Target: tRNA threonylcarbamoyladenosine biosynthesis protein TsaE, from Pseudomonadota

Target sequence: MEGEYLVRDASETQALGQSFAAVVTAPAMIHLQGDLGAGKTTFIQGMVRGFGTDVAVLSPTYTLVEEYTTKKGRVHHLDLYRISGPEEVESLGLRDRCGPEDIVLIEWPDRGGQAVPIPTWKVSLEYLDTGRSVSIAKTRE

Starting minibinder sequence: SIFRRFRRLMQRLYKLLKKEDYDKEELEKLRKEYEEILKELKKYVDEKEYEFLEEALKAIFEGKIMDIMEELFDIIDQAEIKYQ

Backbone model:
Amino acid sequence: MEGEYLVRDASETQALGQSFAAVVTAPAMIHLQGDLGAGKTTFIQGMVRGFGTDVAVLSPTYTLVEEYTTKKGRVHHLDLYRISGPEEVESLGLRDRCGPEDIVLIEWPDRGGQAVPIPTWKVSLEYLDTGRSVSIAKTRE
Amino acid sequence: SIFRRFRRLMQRLYKLLKKEDYDKEELEKLRKEYEEILKELKKYVDEKEYEFLEEALKAIFEGKIMDIMEELFDIIDQAEIKYQ
Repeated sequence: MEGEYLVRDASETQALGQSFAAVVTAPAMIHLQGDLGAGKTTFIQGMVRGFGTDVAVLSPTYTLVEEYTTKKGRVHHLDLYRISGPEEVESLGLRDRCGPEDIVLIEWPDRGGQAVPIPTWKVSLEYLDTGRSVSIAKTRE
Repeated sequence: SIFRRFRRLMQRLYKLLKKEDYDKEELEKLRKEYEEILKELKKYVDEKEYEFLEEALKAIFEGKIMDIMEELFDIIDQAEIKYQ
């Protein structure tokens, strides 16, 4: 799944996330990067569906974290857009969410500084006039 | 599509409001365009989502858009998935 992809709309963004979920195994730390409107949450919705749940996935922008039990493990969806600083990441218990059965999906990882663990995968999304560009890279084994 | 038009409008608004001394005449032009797009979006979102899009208009022109812009894009993505 490593590579660069062009997706034309939200449906294709979600479908790509679902395809990526097929190659992800716990434990995993996945950083999603991209500006406002780049499709991070839509991509994650596809991933969570692909991990094996029918629960509607909404951005945890205000709640900061959502958890889902899936066929592939416990999925922790964090959105750090609104955190006040790295110390708030510690209060979310992020280090306790990185066990052998856990998959962690983090939007806006840079907001958490060094409190955010090094990723196993990095997904970068960019909004374009004709759609979105999605880069998927494995950053460690 | 109306979803693409909305996203383009939000990107233009984002770029404008990031400027220290943004052009208020351009902002008013974008406000009018937002109101037109909002009328067309009514059939693609639920009542609660529509109220949020209406309230967002006030937040945009009060300079508080960054806190809600991600949620606006999420609403539009979900509407596109549902009706495409």

All structures and binding outcomes here were predicted by computation, not measured.

## Trial 1

Asp74Gln + Gln78Leu changed helix 4 of the starting binder, where Asp74 lay against target Thr41 and Gln78 hydrogen-bonded to target Gln45. With the pair in place, predicted engagement of the target was worse, so the starting design stayed.

Gln74 still met Thr41, but Leu78 only grazed target Gln45 and Leu58. Losing the hydrogen bond may have outweighed a new salt bridge between binder Glu70 and target Lys40.

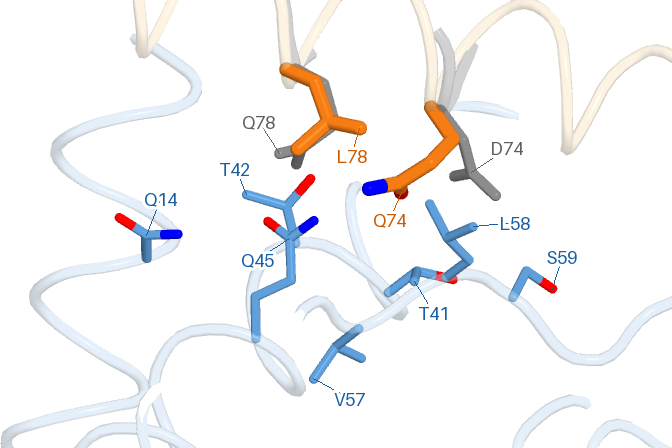
Asp74Gln + Gln78Leu, with old side chains in gray, new ones in orange and target residues, including Thr41, Gln45 and Leu58, in blue. These views use one predicted model apiece and draw its polar contacts as dashes; the text goes by what most predictions agree on, which may be fewer bonds.

## Trial 2

Gln78Ser + Ile81Leu replaced the same glutamine and the binder isoleucine that rested on target Ala10 and Gln14. The variant's predicted affinity fell far below that of the starting design.

No reliable binding pose emerged, so contacts could not explain the loss, and the pair was dropped.

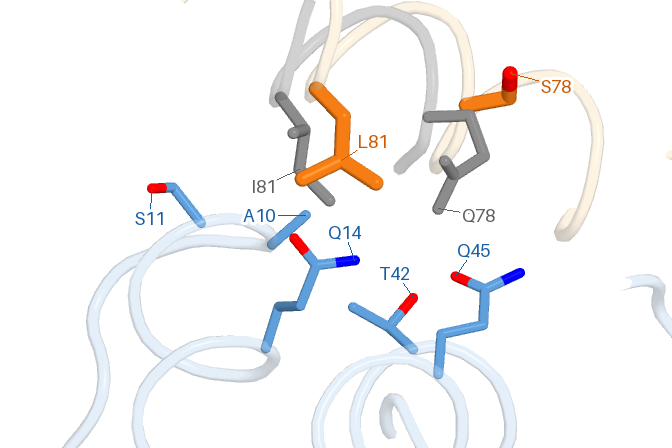
Gln78Ser + Ile81Leu with target Ala10, Gln14 and Gln45.

## Trial 3

Phe52Lys + Ile60Met altered binder residues in helix 3 and a loop, neither in steady contact with the target. For this variant, modelled binding improved, and it became the best design so far.

Lys52 brushed target Tyr62, Met60 made no lasting contact, and binder Arg4 gained a hydrogen bond to the backbone of target Thr130. The benefit may have been indirect and could not be assigned to either substitution.

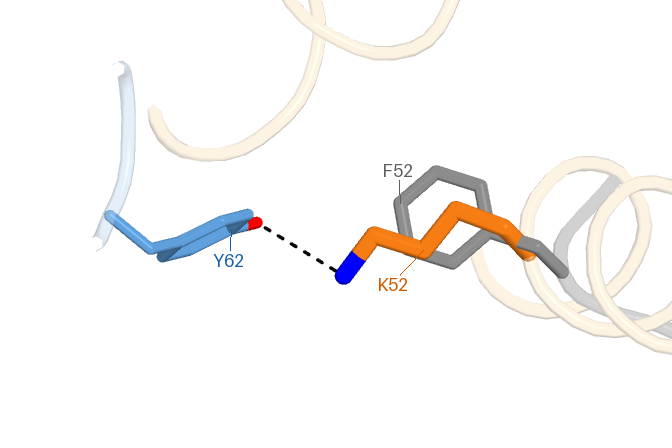
Phe52Lys with target Tyr62.

## Trial 4

Met66His + Glu71Phe changed binder Met66, whose backbone hydrogen-bonded to target Tyr81, and Glu71, which lay against target Tyr62 and hydrogen-bonded to it. If adopted, the pair was expected to hold the target far more weakly than the best design so far, and it was set aside.

His66 contacted and hydrogen-bonded to Tyr81, but Phe71 found no steady partner. Losing Tyr62 may have contributed, despite a new salt bridge from binder Asp67 to target Arg82.

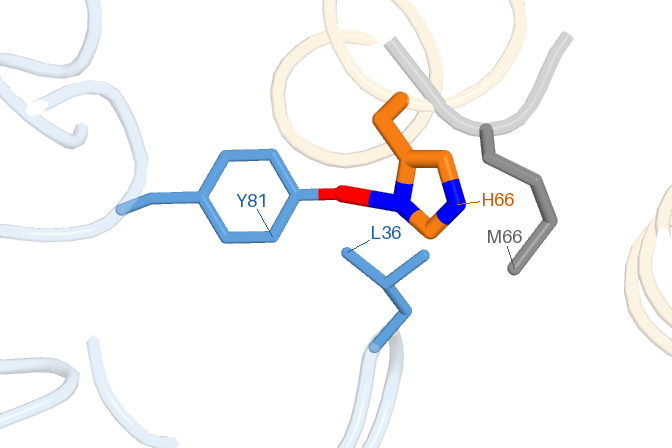
Met66His with target Leu36 and Tyr81.

## Trial 5

Glu80Leu + Ile81Tyr altered the end of binder helix 4. Glu80 had hydrogen-bonded to the backbone of target Ala10, close to the like-charged target Asp9, while Ile81 touched target Ala10 and Gln14. These substitutions greatly weakened predicted binding and were discarded.

The binder could not be placed with confidence, leaving the cause uncertain. Leucine's side chain cannot hydrogen-bond, and tyrosine may have fitted poorly.

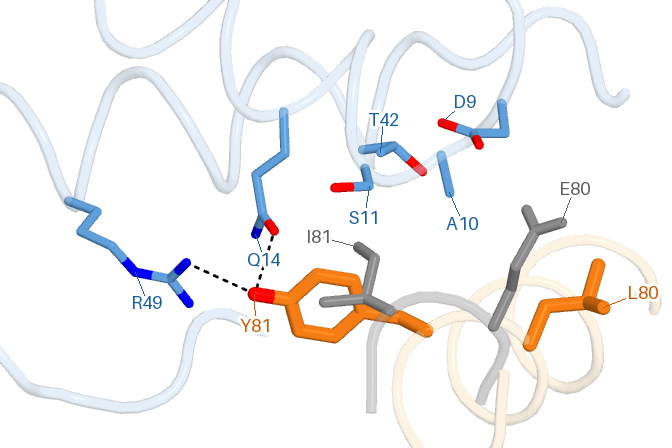
Glu80Leu + Ile81Tyr with target Asp9, Ala10 and Gln14.

## Trial 6

Glu71Ile + Phe73Leu replaced the binder's hydrogen-bond partner for target Tyr62 and the ring covering target Leu36 and Gly37. With both in place, modelled engagement was far worse than for the best design so far.

Both new side chains touched the same target residues, but the bonds to Tyr62 and from binder Arg4 to target Thr130 disappeared. Leucine may also have covered the backbone at Gly37 less well than a flat ring.

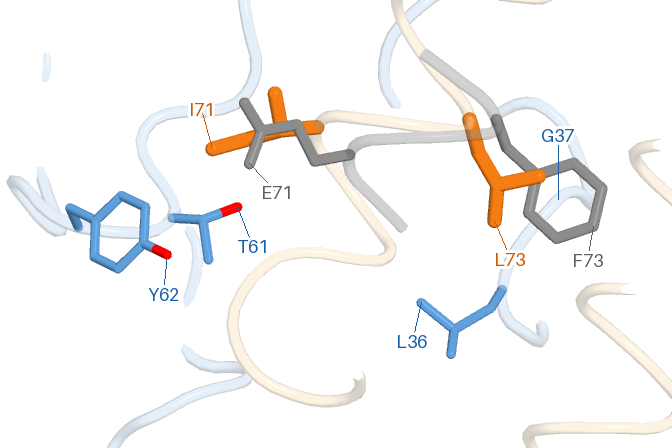
Glu71Ile + Phe73Leu with target Leu36, Gly37 and Tyr62.

## Trial 7

Asp77Met + Gln84Ala removed two polar binder side chains. Asp77 had formed a hydrogen bond with target Thr42 and a salt bridge with target Arg132, and Gln84 had hydrogen-bonded to target Asp9 and Ser11. The variant's computed affinity dropped sharply, and it was not kept.

No dependable pose was found. Neither new side chain could supply those polar interactions, a plausible cause.

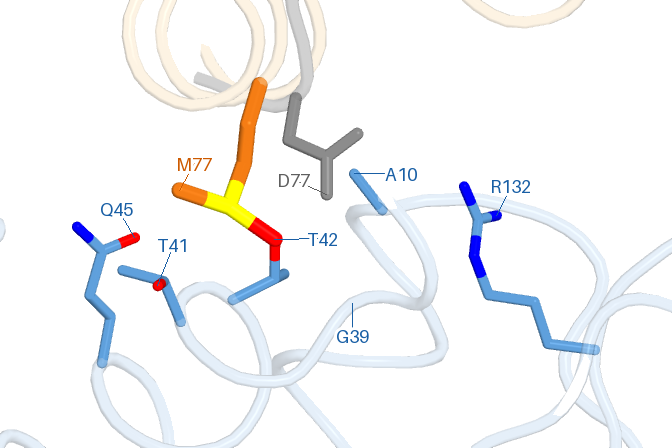
Asp77Met with target Ala10, Thr42 and Arg132.

## Trial 8

Arg4Thr + Glu70Asn changed binder Arg4, which hydrogen-bonded to the backbone of target Asp129 and Thr130, and Glu70, which lay on target Leu36 near the target's acidic Asp79 and Glu107. For this variant, predicted binding deteriorated relative to the best design so far.

Asn70 stayed on Leu36, while Thr4 only skimmed target Tyr127. Any relief of charge repulsion apparently did not make up for the arginine's lost hydrogen bonds.

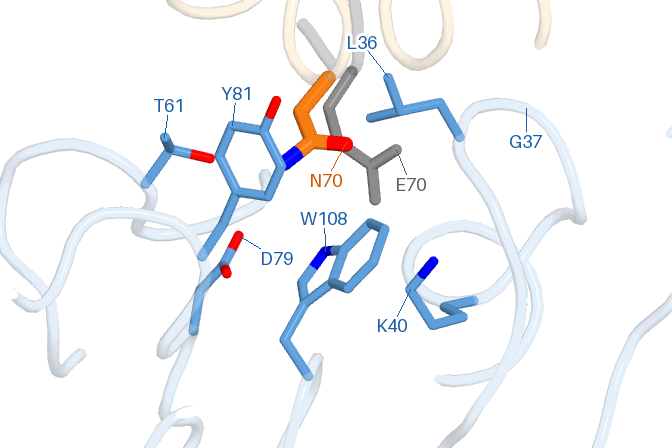
Glu70Asn with target Leu36, Lys40, Asp79 and Trp108.

## Trial 9

Glu70Ala + Phe73Gln replaced two binder residues resting on target Leu36, the latter also covering target Gly37. Had the pair been adopted, the predicted hold on the target would have been far weaker.

The complex could not be modelled confidently. A tiny side chain and a polar one may have left this nonpolar patch poorly covered.

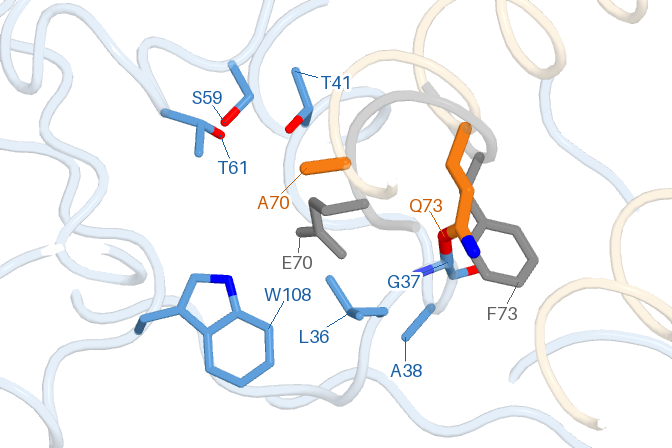
Glu70Ala + Phe73Gln with target Leu36, Gly37 and Trp108.

## Trial 10

Gln11His + Asp21Asn + Asp74Pro + Ile76Val changed binder Gln11, which touched target Tyr127, Asp74, which touched target Thr41 and hydrogen-bonded to target Ser59, and two residues without steady target contacts. Together they strengthened predicted binding, and all four were carried forward.

His11 lay against target Gly37 and Tyr127, Pro74 stayed on Thr41, and Asn21 and Val76 remained outside the interface. Binder Glu70 gained contact with target Tyr81 and Trp108, and binder Glu71 with target Thr61. Proline usually disturbs a helix, but here it may have adjusted helix 4 favorably, although its effect was not isolated.

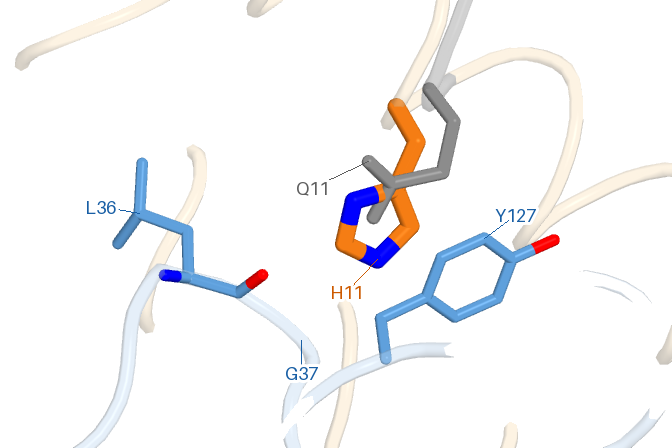
Gln11His with target Leu36, Gly37 and Tyr127.

## Trial 11

Tyr14Glu + Lys52Leu + Pro74Asp + Ile75Leu changed four binder residues. Tyr14 had rested on target Asp35 and Leu36, Lys52 had grazed target Tyr62, Pro74 had met target Thr41, and Ile75 had no steady partner. With these in place, computed engagement was worse than for the best design so far.

Glu14 scarcely reached Leu36, neither leucine made steady contact, and Asp74 kept Thr41. The contacts just gained by binder Glu70 and Glu71 vanished, consistent with a role for proline. Glutamate probably also suited the acidic Asp35 poorly.

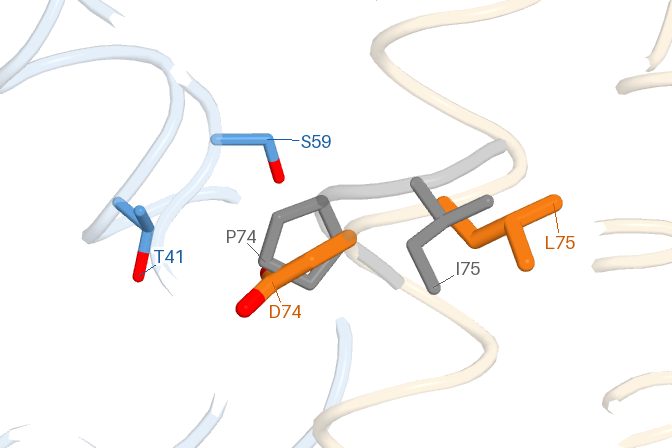
Pro74Asp + Ile75Leu with target Thr41 and Ser59.

## Trial 12

Phe61Asp + Gly63Lys altered a binder loop and the beginning of helix 4, where neither residue steadily touched the target. The variant's predicted affinity increased, making it the best design so far.

The new residues also stayed off the target. However, binder Met66 now touched target Leu36, and binder Asp67 met target Tyr81 and traded its backbone hydrogen bond to target Arg82 for a salt bridge. The substitutions may have subtly repositioned this end of the helix.

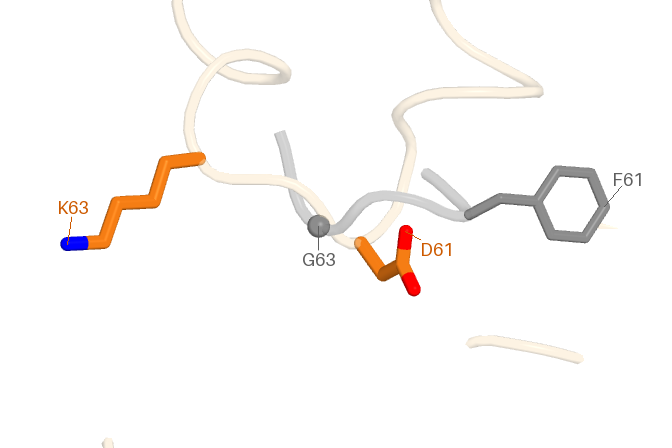
Phe61Asp + Gly63Lys, with the old binder laid onto the new pose and no target residue close enough to draw.

## Trial 13

Arg8Leu + Phe73His replaced binder Arg8, which lightly touched target Tyr127 and Asp129, and the phenyl ring over target Leu36 and Gly37. For this variant, modelled binding deteriorated greatly, and it was dropped.

Leu8 settled on Tyr127, but His73 kept only Gly37, and binder Met66 lost its backbone bond to target Tyr81. The smaller, more polar ring was probably a poor partner for Leu36.

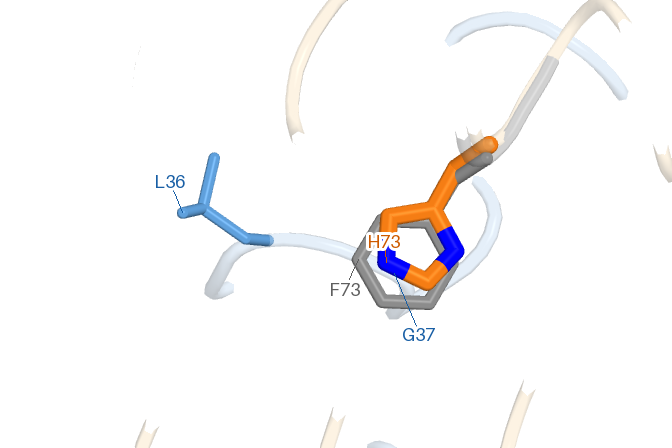
Phe73His with target Leu36 and Gly37.

## Trial 14

Arg4Thr + Met69Asp changed the binder arginine bonded to the backbone of target Asp129 and the methionine lying on target Leu36. If adopted, the pair was expected to hold the target more weakly, so the best design so far stood.

Thr4 lost steady contact, and binder Asp67 lost its salt bridge to target Arg82. Asp69 still touched Leu36, but placing a charge against that hydrophobic side chain was probably costly.

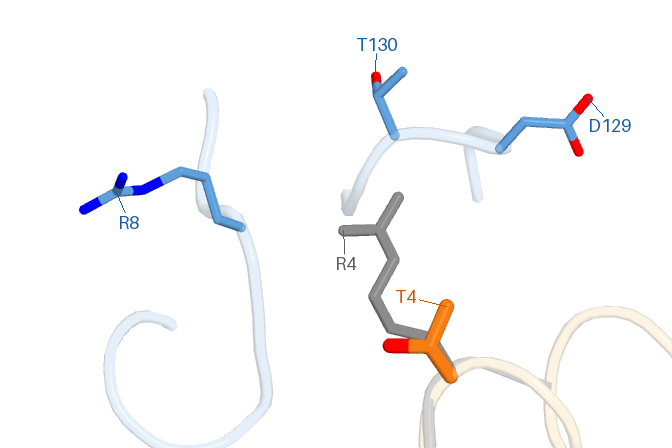
Arg4Thr with target Arg8, Asp129 and Thr130.

## Trial 15

Glu71Phe + Ile81Phe replaced binder Glu71, which lay on target Tyr62, and Ile81, which sat among target Ala10, Ser11 and Gln14. The two substitutions severely weakened computed binding and were not retained.

Phe71 reached target Tyr62, Asp79 and Arg82, while Phe81 lost Ala10. One ring may have been ill-suited to its charged neighbors, and the other too bulky for the isoleucine's site.

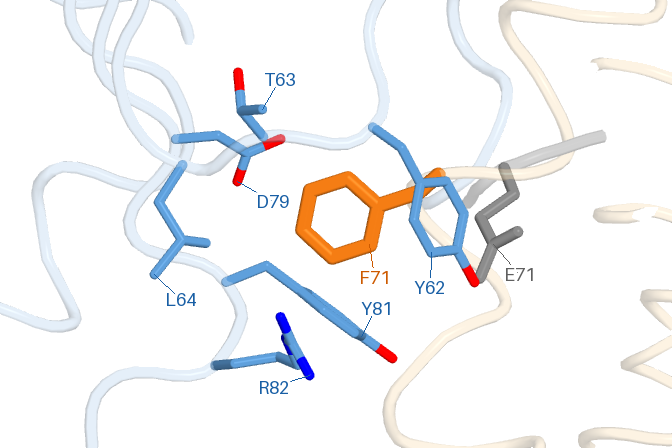
Glu71Phe with target Tyr62, Asp79 and Arg82.

## Trial 16

Phe73Ser + Ile81Leu changed the binder's ring over target Leu36 and Gly37 and its isoleucine against target Ala10, Ser11 and Gln14. With both in place, predicted engagement was far poorer than for the best design so far.

Ser73 only grazed Gly37, and Leu81 lost Gln14, as did binder Gln78, which had hydrogen-bonded to it. Serine was probably too small, and leucine's different branching may have added to the loss.

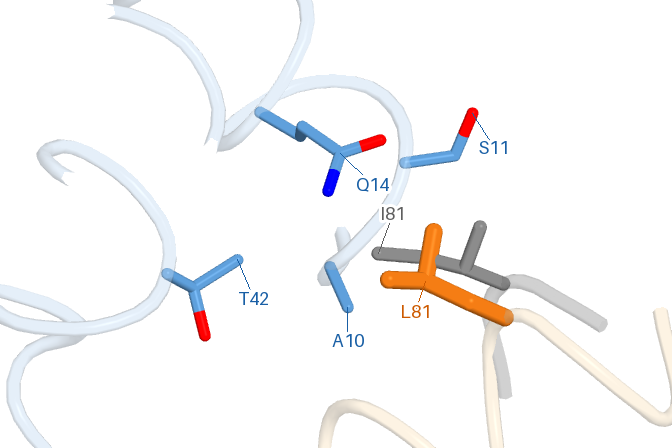
Ile81Leu with target Ala10, Ser11 and Gln14.

## Trial 17

His11Arg + Pro74Asn replaced binder His11, which rested on target Tyr127, and Pro74, which now touched target Thr41 and Pro60. The variant's modelled affinity decreased, and it was set aside.

Arg11 kept Tyr127, but Asn74 retained only Thr41. The contacts gained by binder Met66 and Asp67 in trial 12 also disappeared, suggesting again that proline helped seat the helix.

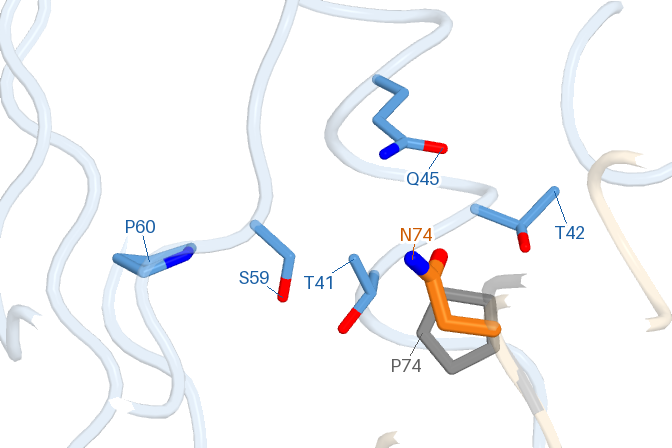
Pro74Asn with target Thr41, Ser59 and Pro60.

## Trial 18

Ile68Lys + Met69Ala + Pro74Phe + Ile81Ser all fell in binder helix 4. Ile68 had no steady partner, Met69 touched target Leu36, Pro74 met target Thr41 and Pro60, and Ile81 met target Ala10, Ser11 and Gln14. Had these been adopted, the predicted hold on the target would have been much weaker.

Lys68, Ala69 and Ser81 made only glancing contacts, while Phe74 lay against target Thr41, Gln45 and Ser59. Reduced hydrophobic packing at positions 69 and 81 may have outweighed new polar bonds from binder Glu70 to target Gly37 and Lys40.

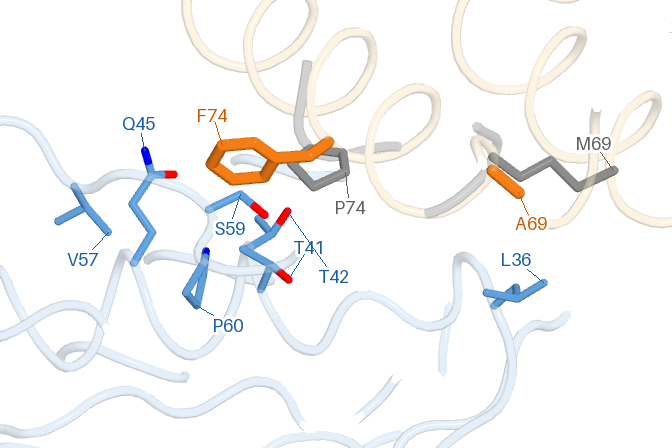
Met69Ala + Pro74Phe with target Leu36, Thr41, Gln45 and Pro60.

## The best design

The design from trial 12 was the best overall, with far better predicted binding than the start and a confidently modelled interface. It carried Gln11His + Asp21Asn + Phe52Lys + Ile60Met + Phe61Asp + Gly63Lys + Asp74Pro + Ile76Val.

Final sequence: SIFRRFRRLMHRLYKLLKKENYDKEELEKLRKEYEEILKELKKYVDEKEYEKLEEALKAMDEKKIMDIMEELFPIVDQAEIKYQ

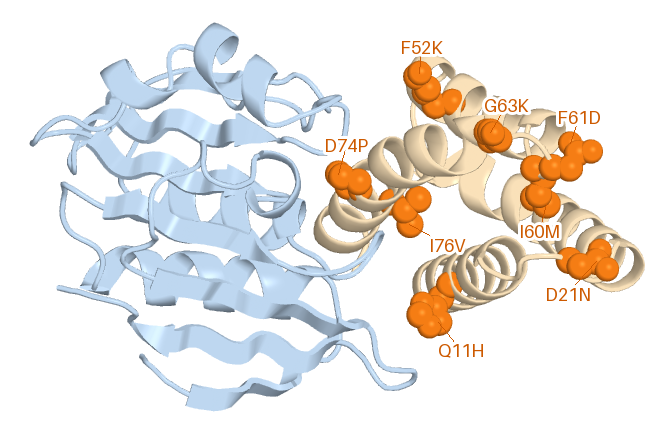
The final complex, with the target in pale blue, the binder in pale orange and side chains that differ from the start as orange spheres.

## What the predictions favored

Binder helix 4 carried most of the interface. Because substitutions always came in groups, preferences at single positions remained inferences.

The predictions favored hydrophobic cover for target Leu36 and Gly37 from binder Phe73, helped at Leu36 by Met69 and Tyr14. They also favored binder Ile81 against target Ala10, Ser11 and Gln14, and a compact Pro74 against target Thr41 and Pro60.

The favored polar binder residues were Asp77 for target Thr42 and Arg132, Gln78 for target Gln14 and Gln45, Asp67 for target Arg82, Glu70 for target Trp108 and Glu71 beside target Tyr62. In binder helix 1, the long Arg4 reached the backbone of target Asp129, and His11 rested on target Tyr127. Changes outside the direct contacts also improved predicted binding, in both such trials including a charged replacement for phenylalanine.

The predictions argued most consistently against replacing binder Phe73 or Ile81, even with leucine, and against making position 71 hydrophobic: every such variant fared far worse. They also disfavored shortening Arg4, putting aspartate or alanine at position 69, and giving up the polar bonds of Asp77 or Gln78.